Mutating a minibinder against a DUF6968 protein

The target was a DUF6968 domain-containing protein from Sphingomonadaceae, and the sequence used may be just one domain of it.

Target sequence: MAGTGALPFVERVFEFDGGTLPVRFHTPVLQPGGEFRCYYCIEWPHGAKWKHACGLDGLQALILAMRSVHTLLIAHDLYSAGLLTWCDSADLDLPPAWPPYEPPSSD

The site took in a helical face running from target Q60 to A75, strand residues E35, R37 and K49 to G55, and loop residues L56 and P96 to P99. The binder was a helical miniprotein of 94 residues.

Starting binder: SEEMEKLEEEIEELFEKIKEMAKEGATLRELQKFGMEELEKIFKGLDKSQQQMAQAAIALKVKKLDEDDEDADANDIAVSVILFAFYELQVAYQ

All structures and outcomes here came from computational prediction, and none was measured in an experiment. Each trial was made on the best design so far, the incumbent, and compared with it. Mutations always refer to the binder and were carried forward only where stated.

1. K63→L and D73→Y went in together. Binder K63 had formed a salt bridge with target D77 and lain against target A75, hydrogen bonding to its backbone, while binder D73 had paired with target R37. The predicted effect was to weaken binding. The binder settled into a different position, with its L63 against target S68, T71 and L72 and its Y73 only grazing R37. Binder V62 also came away from T71 and L72. Losing both salt bridges may have let the binder slide.

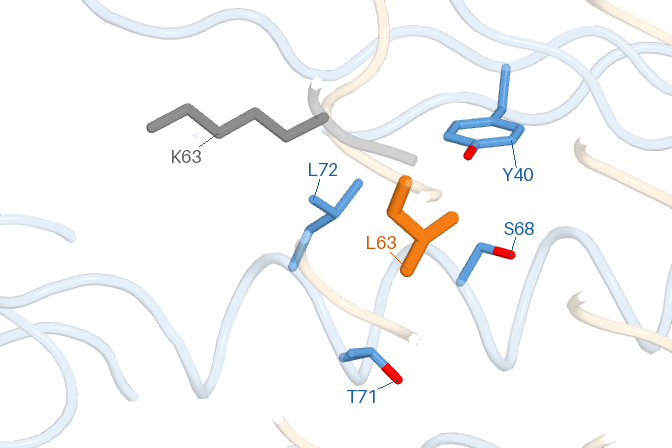
K63→L near target Y40, S68, T71 and L72, with the old binder laid onto the new pose, the old side chain gray, the new one orange and target residues blue. Dashes in these pictures mark polar contacts in a single prediction; the discussion ignores those that don't recur across predictions.

2. Q32→E changed a helix 2 glutamine that had rested on target L56 and hydrogen bonded to target Q60. For this variant, the computed strength of binding shrank. The glutamate kept the L56 contact but lost the hydrogen bond. It is nearly the same shape as glutamine, so the likely trouble was chemical: it cannot donate a hydrogen bond, and it put a charge beside a leucine.

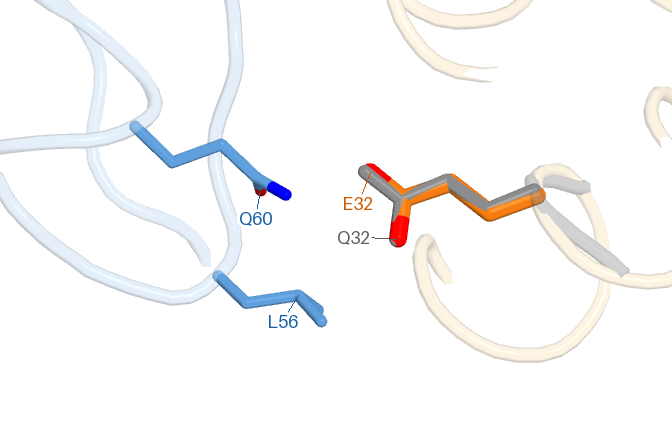
Q32→E with target L56 and Q60.

3. D73→Y was tried alone, replacing the helix 4 aspartate that paired with target R37. The modelled interface came out worse than the incumbent's. The tyrosine hydrogen bonded to R37 and lay against both it and target H52, but this apparently did not make up for the charge pair. This mutation was therefore enough to cause a loss without K63→L.

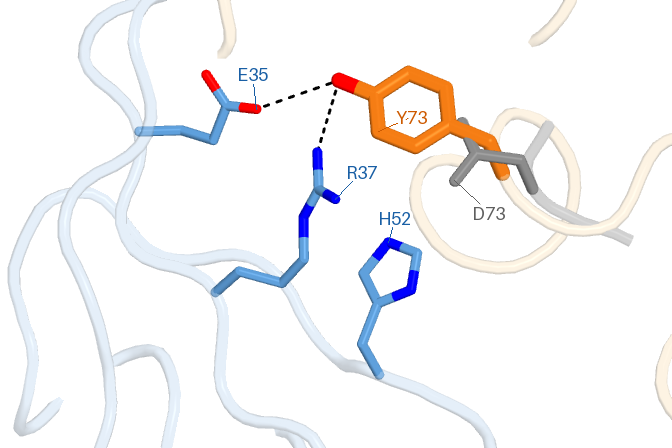
D73→Y with target E35, R37 and H52.

4. V62→I was combined with S80→D. Binder V62 had sat against target T71 and L72, and binder S80 against target A53 and C54, with a hydrogen bond to the C54 backbone. Introduced into the incumbent, the pair produced a large loss in predicted binding. The isoleucine made only faint contact with T71 and L72. The aspartate kept the backbone bond, but neighbouring binder D76 lost a hydrogen bond to target H52. Extra bulk and charge near the strand were a plausible cause, though the two mutations were not separated.

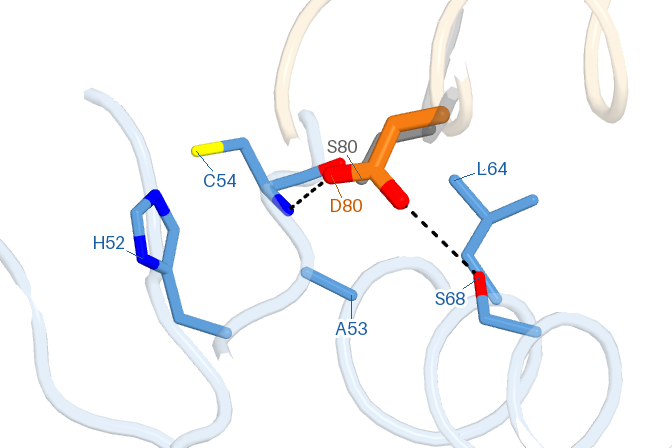
S80→D with target H52, A53, C54, L64 and S68.

5. L28→K replaced a helix 2 leucine that had covered target E35, C54, G55 and L56. The computed binding outlook was strongly negative. The lysine reached the same residues yet formed no salt bridge with E35, and elsewhere binder K63 lost its packing against target A75. Placing a charge over this mostly nonpolar patch probably cost the water it would otherwise hold, with little in return.

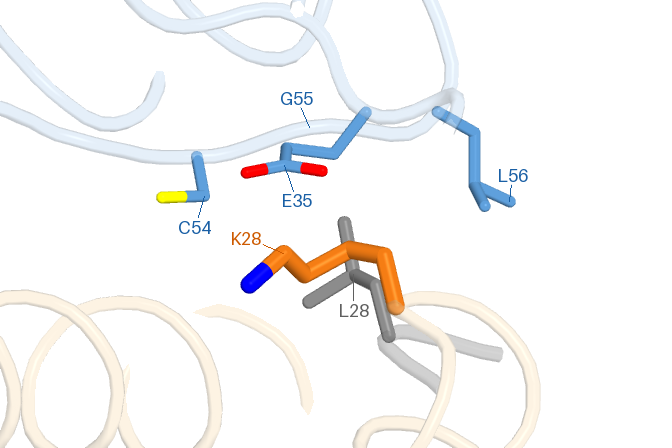
L28→K with target E35, C54, G55 and L56.

6. K63→V removed the helix 3 lysine that had contacted target A75 and bridged to target D77. What it did to predicted binding was strengthen it, and this variant became the incumbent. The valine merely brushed target L72 and A75, so the contacts did not explain the gain. They did suggest that the D77 salt bridge was dispensable.

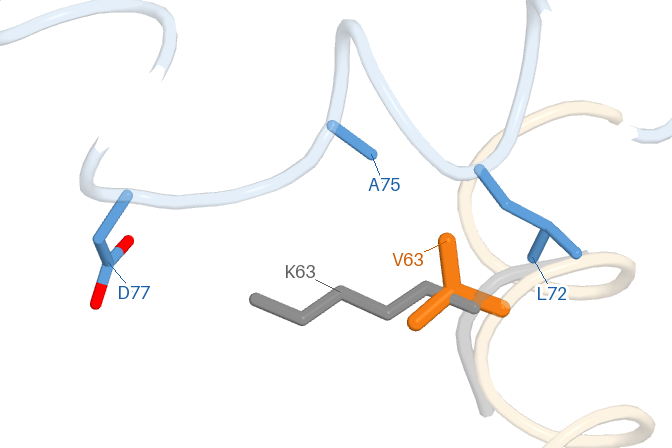
K63→V with target L72, A75 and D77.

7. Q55→V altered a helix 3 glutamine that had leaned on target W98. The modelled strength of binding held about steady, and the incumbent stayed. The valine leaned on the same tryptophan, so the contact apparently had no need of an amide group.

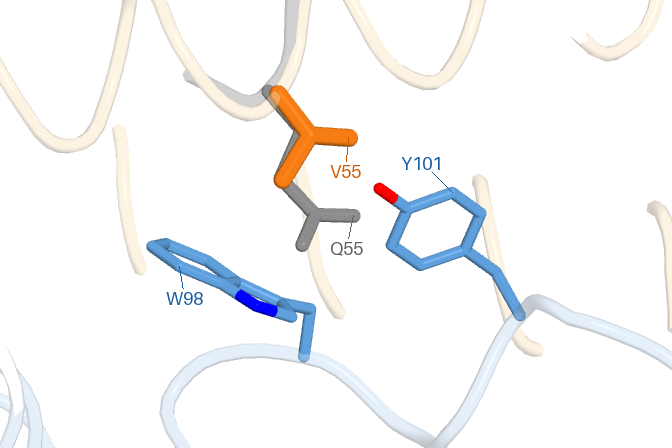
Q55→V with target W98 and Y101.

8. Q55→V was repeated alongside A59→I. The glutamine had touched target W98, while the alanine, one helical turn along, had hardly reached target T71 and W98. The predicted interface was about equal to the incumbent's, and neither mutation was kept. The isoleucine made proper contact with both residues, the valine stayed on W98, and binder I58 and L83 joined it there. There was evidently room for a larger side chain, but the extra packing brought no clear benefit.

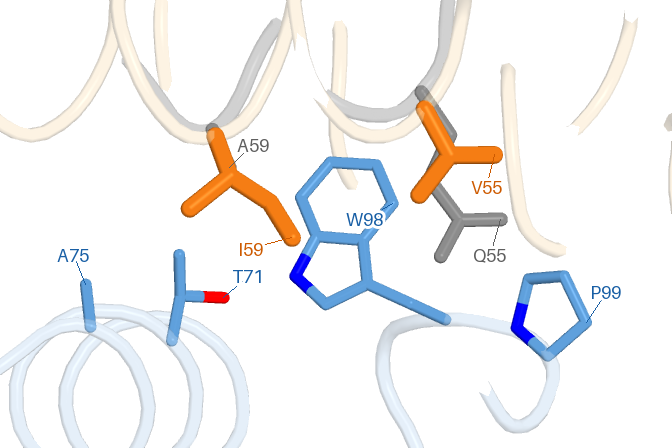
A59→I and Q55→V with target T71, A75, W98 and P99.

9. A59→I was paired with I77→K. The alanine had been in marginal contact with target T71 and W98, and the helix 4 isoleucine with target R37, H52 and C54. Together they produced a gain in computed binding, and both entered the incumbent. Binder I59 again fitted against T71 and W98. Binder K77 formed a salt bridge with target E35 and lay along C54, while binder L28 let go of E35. Given trial 8, the new charge pair was the likelier source of the gain, but I77→K was never tested alone.

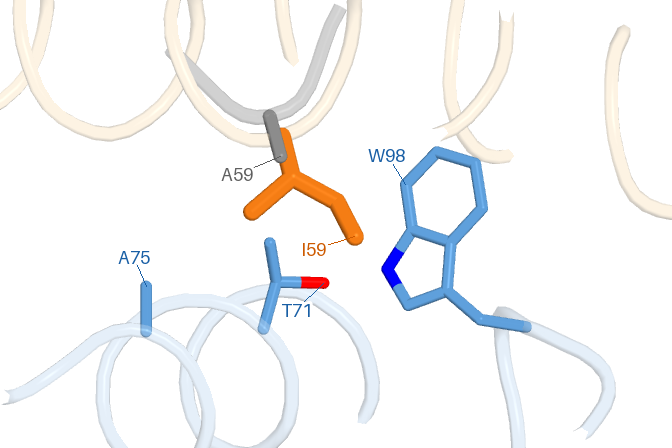
A59→I with target T71, A75 and W98.

10. S80→V replaced the serine that had nestled against target C54 and hydrogen bonded to its backbone. The outlook for predicted binding was sharply negative. The valine touched target A53 and L64 but lost the hydrogen bond. The binder's D73 also lost its bridge to R37, its K77 left C54 and its I59 left T71. Since the aspartate in trial 4 had kept the bond and that variant still fared badly, small size probably mattered here as well as hydrogen bonding.

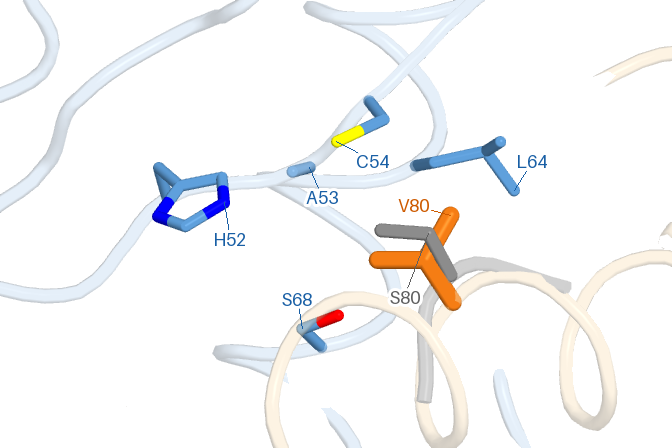
S80→V with target H52, A53, C54, L64 and S68.

11. A72→E changed a helix 4 alanine that had made no consistent contact with the target. It left modelled binding about as it was and was not kept. The glutamate did form a salt bridge with target K49. That lysine already had a partner in binder D69, and a second, probably exposed, charge pair may have had little to add.

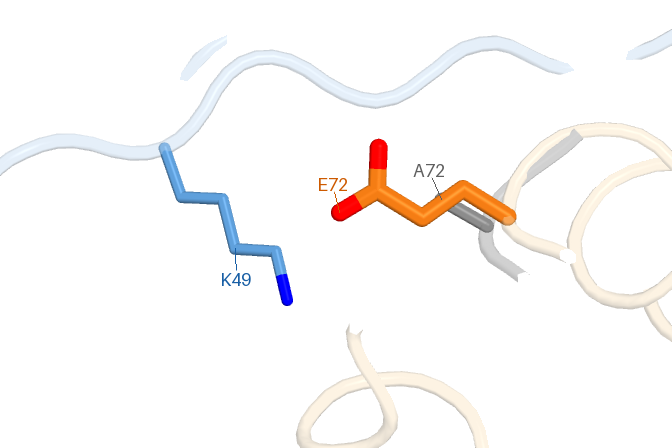
A72→E with target K49.

12. Q52→H replaced a helix 3 glutamine with no regular partner on the target. The expected strength of binding persisted, and the incumbent stood. The histidine only skimmed target E102, consistent with a position at the fringe of the interface.

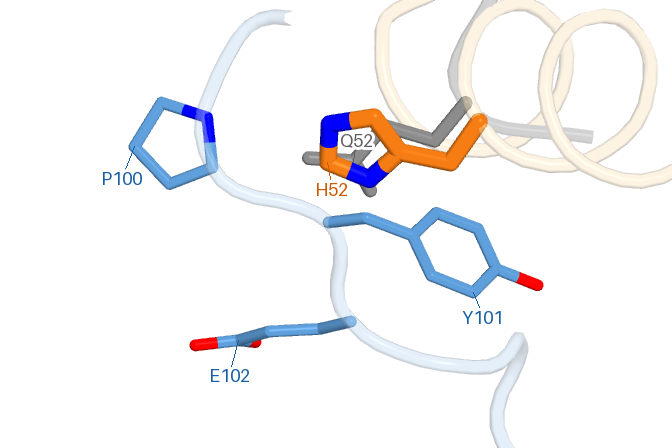
Q52→H with target P100, Y101 and E102.

13. Q52→R went in with F84→I. The glutamine had been clear of the target, and the helix 4 phenylalanine had rested on target L64. The computed interface was worse than the incumbent's. The arginine found no partner, and the isoleucine still touched L64. I would suspect the loss of the broad aromatic ring, since isoleucine covers less surface and suits a helix less well, but this trial could not isolate it.

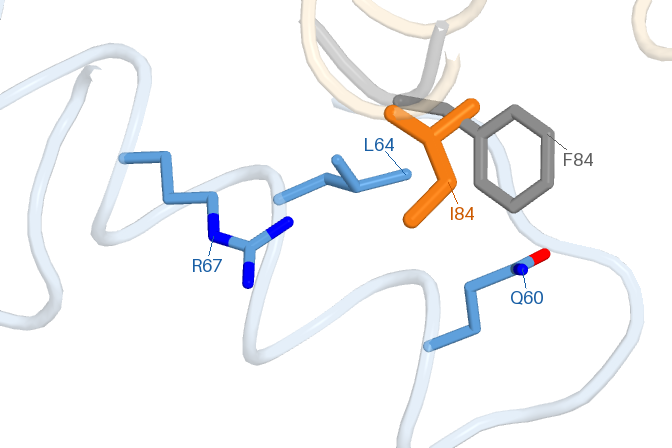
F84→I with target Q60, L64 and R67.

14. L65→I and D66→P changed adjacent residues near the end of helix 3. The leucine had just reached target K51, while the aspartate had made a salt bridge and a backbone hydrogen bond with K51 and touched target L72. The pair produced a large loss in predicted binding. Neither new residue held on to the target. Binder D69 and D76 lost their bridges to target K49 and K51, although binder E67 picked up K49. Proline lacks a backbone NH and strains helices, so it may have distorted the segment presenting these acids.

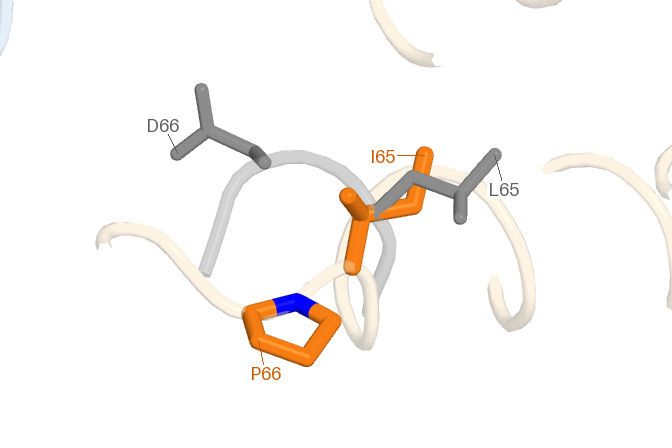
D66→P and L65→I, with the old binder laid onto the new pose and no target residue close enough to be drawn.

15. Q55→S was combined with D66→N. The glutamine had touched target W98, and the aspartate had engaged target K51 and L72. The modelled binding outlook was neutral, so neither was adopted. The serine still touched W98, which gained binder Q90 and lost binder I59. The asparagine kept L72 and made a backbone hydrogen bond to target K49, but had no salt bridge. This suggested that the damage in trial 14 came from something beyond the missing charge.

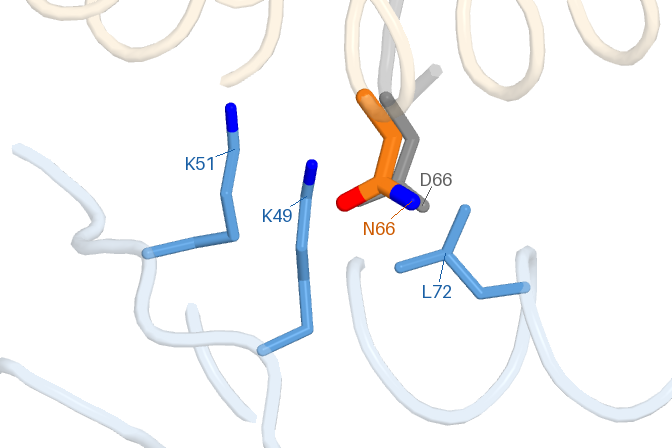
D66→N with target K49, K51 and L72.

16. L28→E and Q32→L changed both helix 2 contacts. The leucine had covered target C54, G55 and L56, and the glutamine had touched L56 and hydrogen bonded to target Q60. Their predicted effect was to weaken binding. The glutamate sat on the same patch and against target E35, acid beside acid, while the new leucine kept L56 but could not bond to Q60. Binder K77 also came close to the like-charged target R37. Either mutation could have contributed, in line with trials 2 and 5.

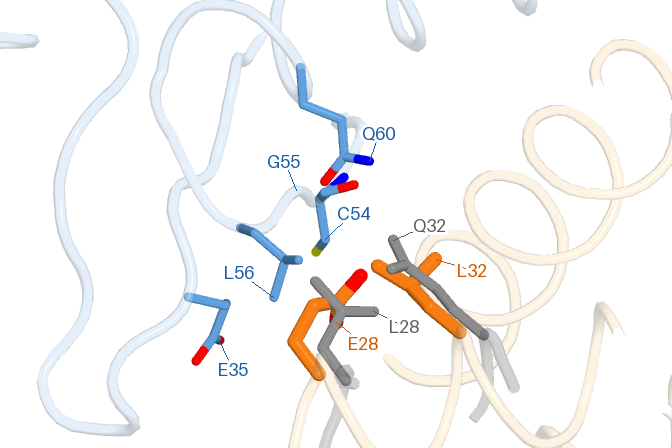
L28→E and Q32→L with target E35, C54, G55, L56 and Q60.

17. E67→S accompanied Y87→F. The glutamate had been in slight contact with target K49, and the helix 4 tyrosine had lain against target R67. Computed binding held at about the same strength, and the incumbent remained. The serine stayed marginal, and the phenylalanine kept R67 and added target P96, so the tyrosine hydroxyl seemed unnecessary. Binder D66 lost its salt bridge to target K51, again without evident cost.

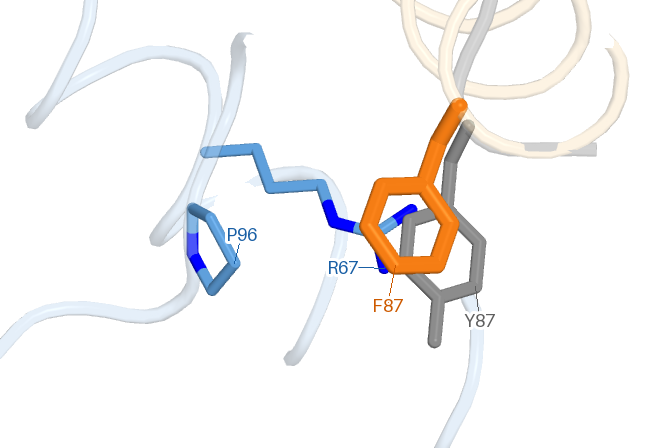
Y87→F with target R67 and P96.

18. V63→K restored the original lysine, together with F86→L. The valine had only brushed target L72 and A75, and the helix 4 phenylalanine had rested on target W98. The predicted interface was better than the incumbent's, and both mutations were kept. The lysine lay against A75 without regaining its bridge to target D77, and the leucine contacted both A97 and W98. The binder's L83 also gained A97, its I59 gained A75 and its V62 gained L72. The smaller leucine may have let the target loop settle closer. Because removing the lysine had helped in trial 6, F86→L was the more plausible contributor, though it was not isolated.

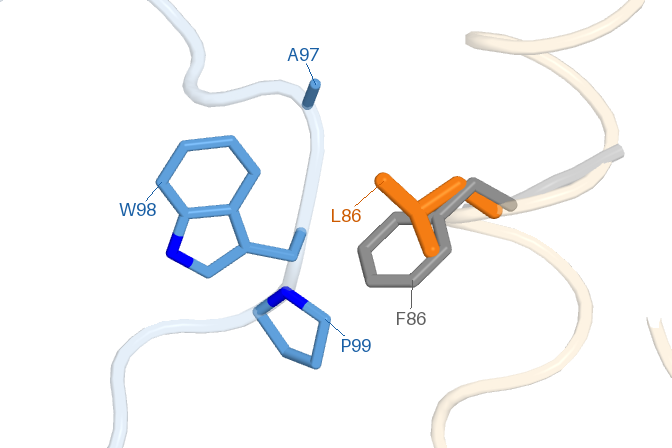
F86→L with target A97, W98 and P99.

The design from trial 18 was the best overall, with a confidently modelled interface and far better predicted binding than the start. Its net mutations were A59→I, I77→K and F86→L.

Final binder: SEEMEKLEEEIEELFEKIKEMAKEGATLRELQKFGMEELEKIFKGLDKSQQQMAQAAIILKVKKLDEDDEDADANDKAVSVILFALYELQVAYQ

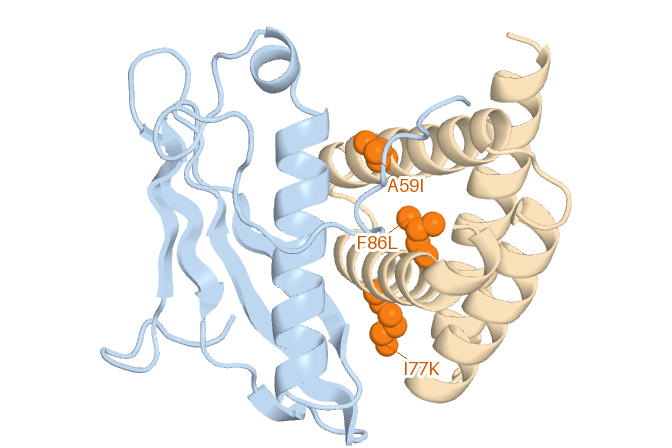
The whole final complex, with the target pale blue, the binder pale orange and the side chains that differ from the start as orange spheres.

Along the target's strands, the predictions favored a small serine at binder position 80, bonded to the C54 backbone, and a nonpolar leucine at 28, covering C54 to L56. Next to these, they favored glutamine at 32 for its hydrogen bond to target Q60. The charges in the best design were complementary, with binder D73 facing target R37, K77 facing E35, and D66, D69 and D76 facing K49 and K51. Not every salt bridge counted, since the one at 66 could go and an extra one at 72 added nothing clear.

On the target's helix and W98 loop, the best model used hydrophobic side chains: binder I59 and V62 at T71, F84 at L64, L83 and L86 at A97 and W98, and an aromatic ring at 87 against R67. Support for these came mostly from contacts and paired mutations. Binder position 55 was tolerant, 52 lay at the fringe, and 63 showed no consistent preference.

The predictions argued against charge at binder position 28, glutamate at 32, a larger residue at 80, tyrosine in place of D73 and, probably, proline at 66.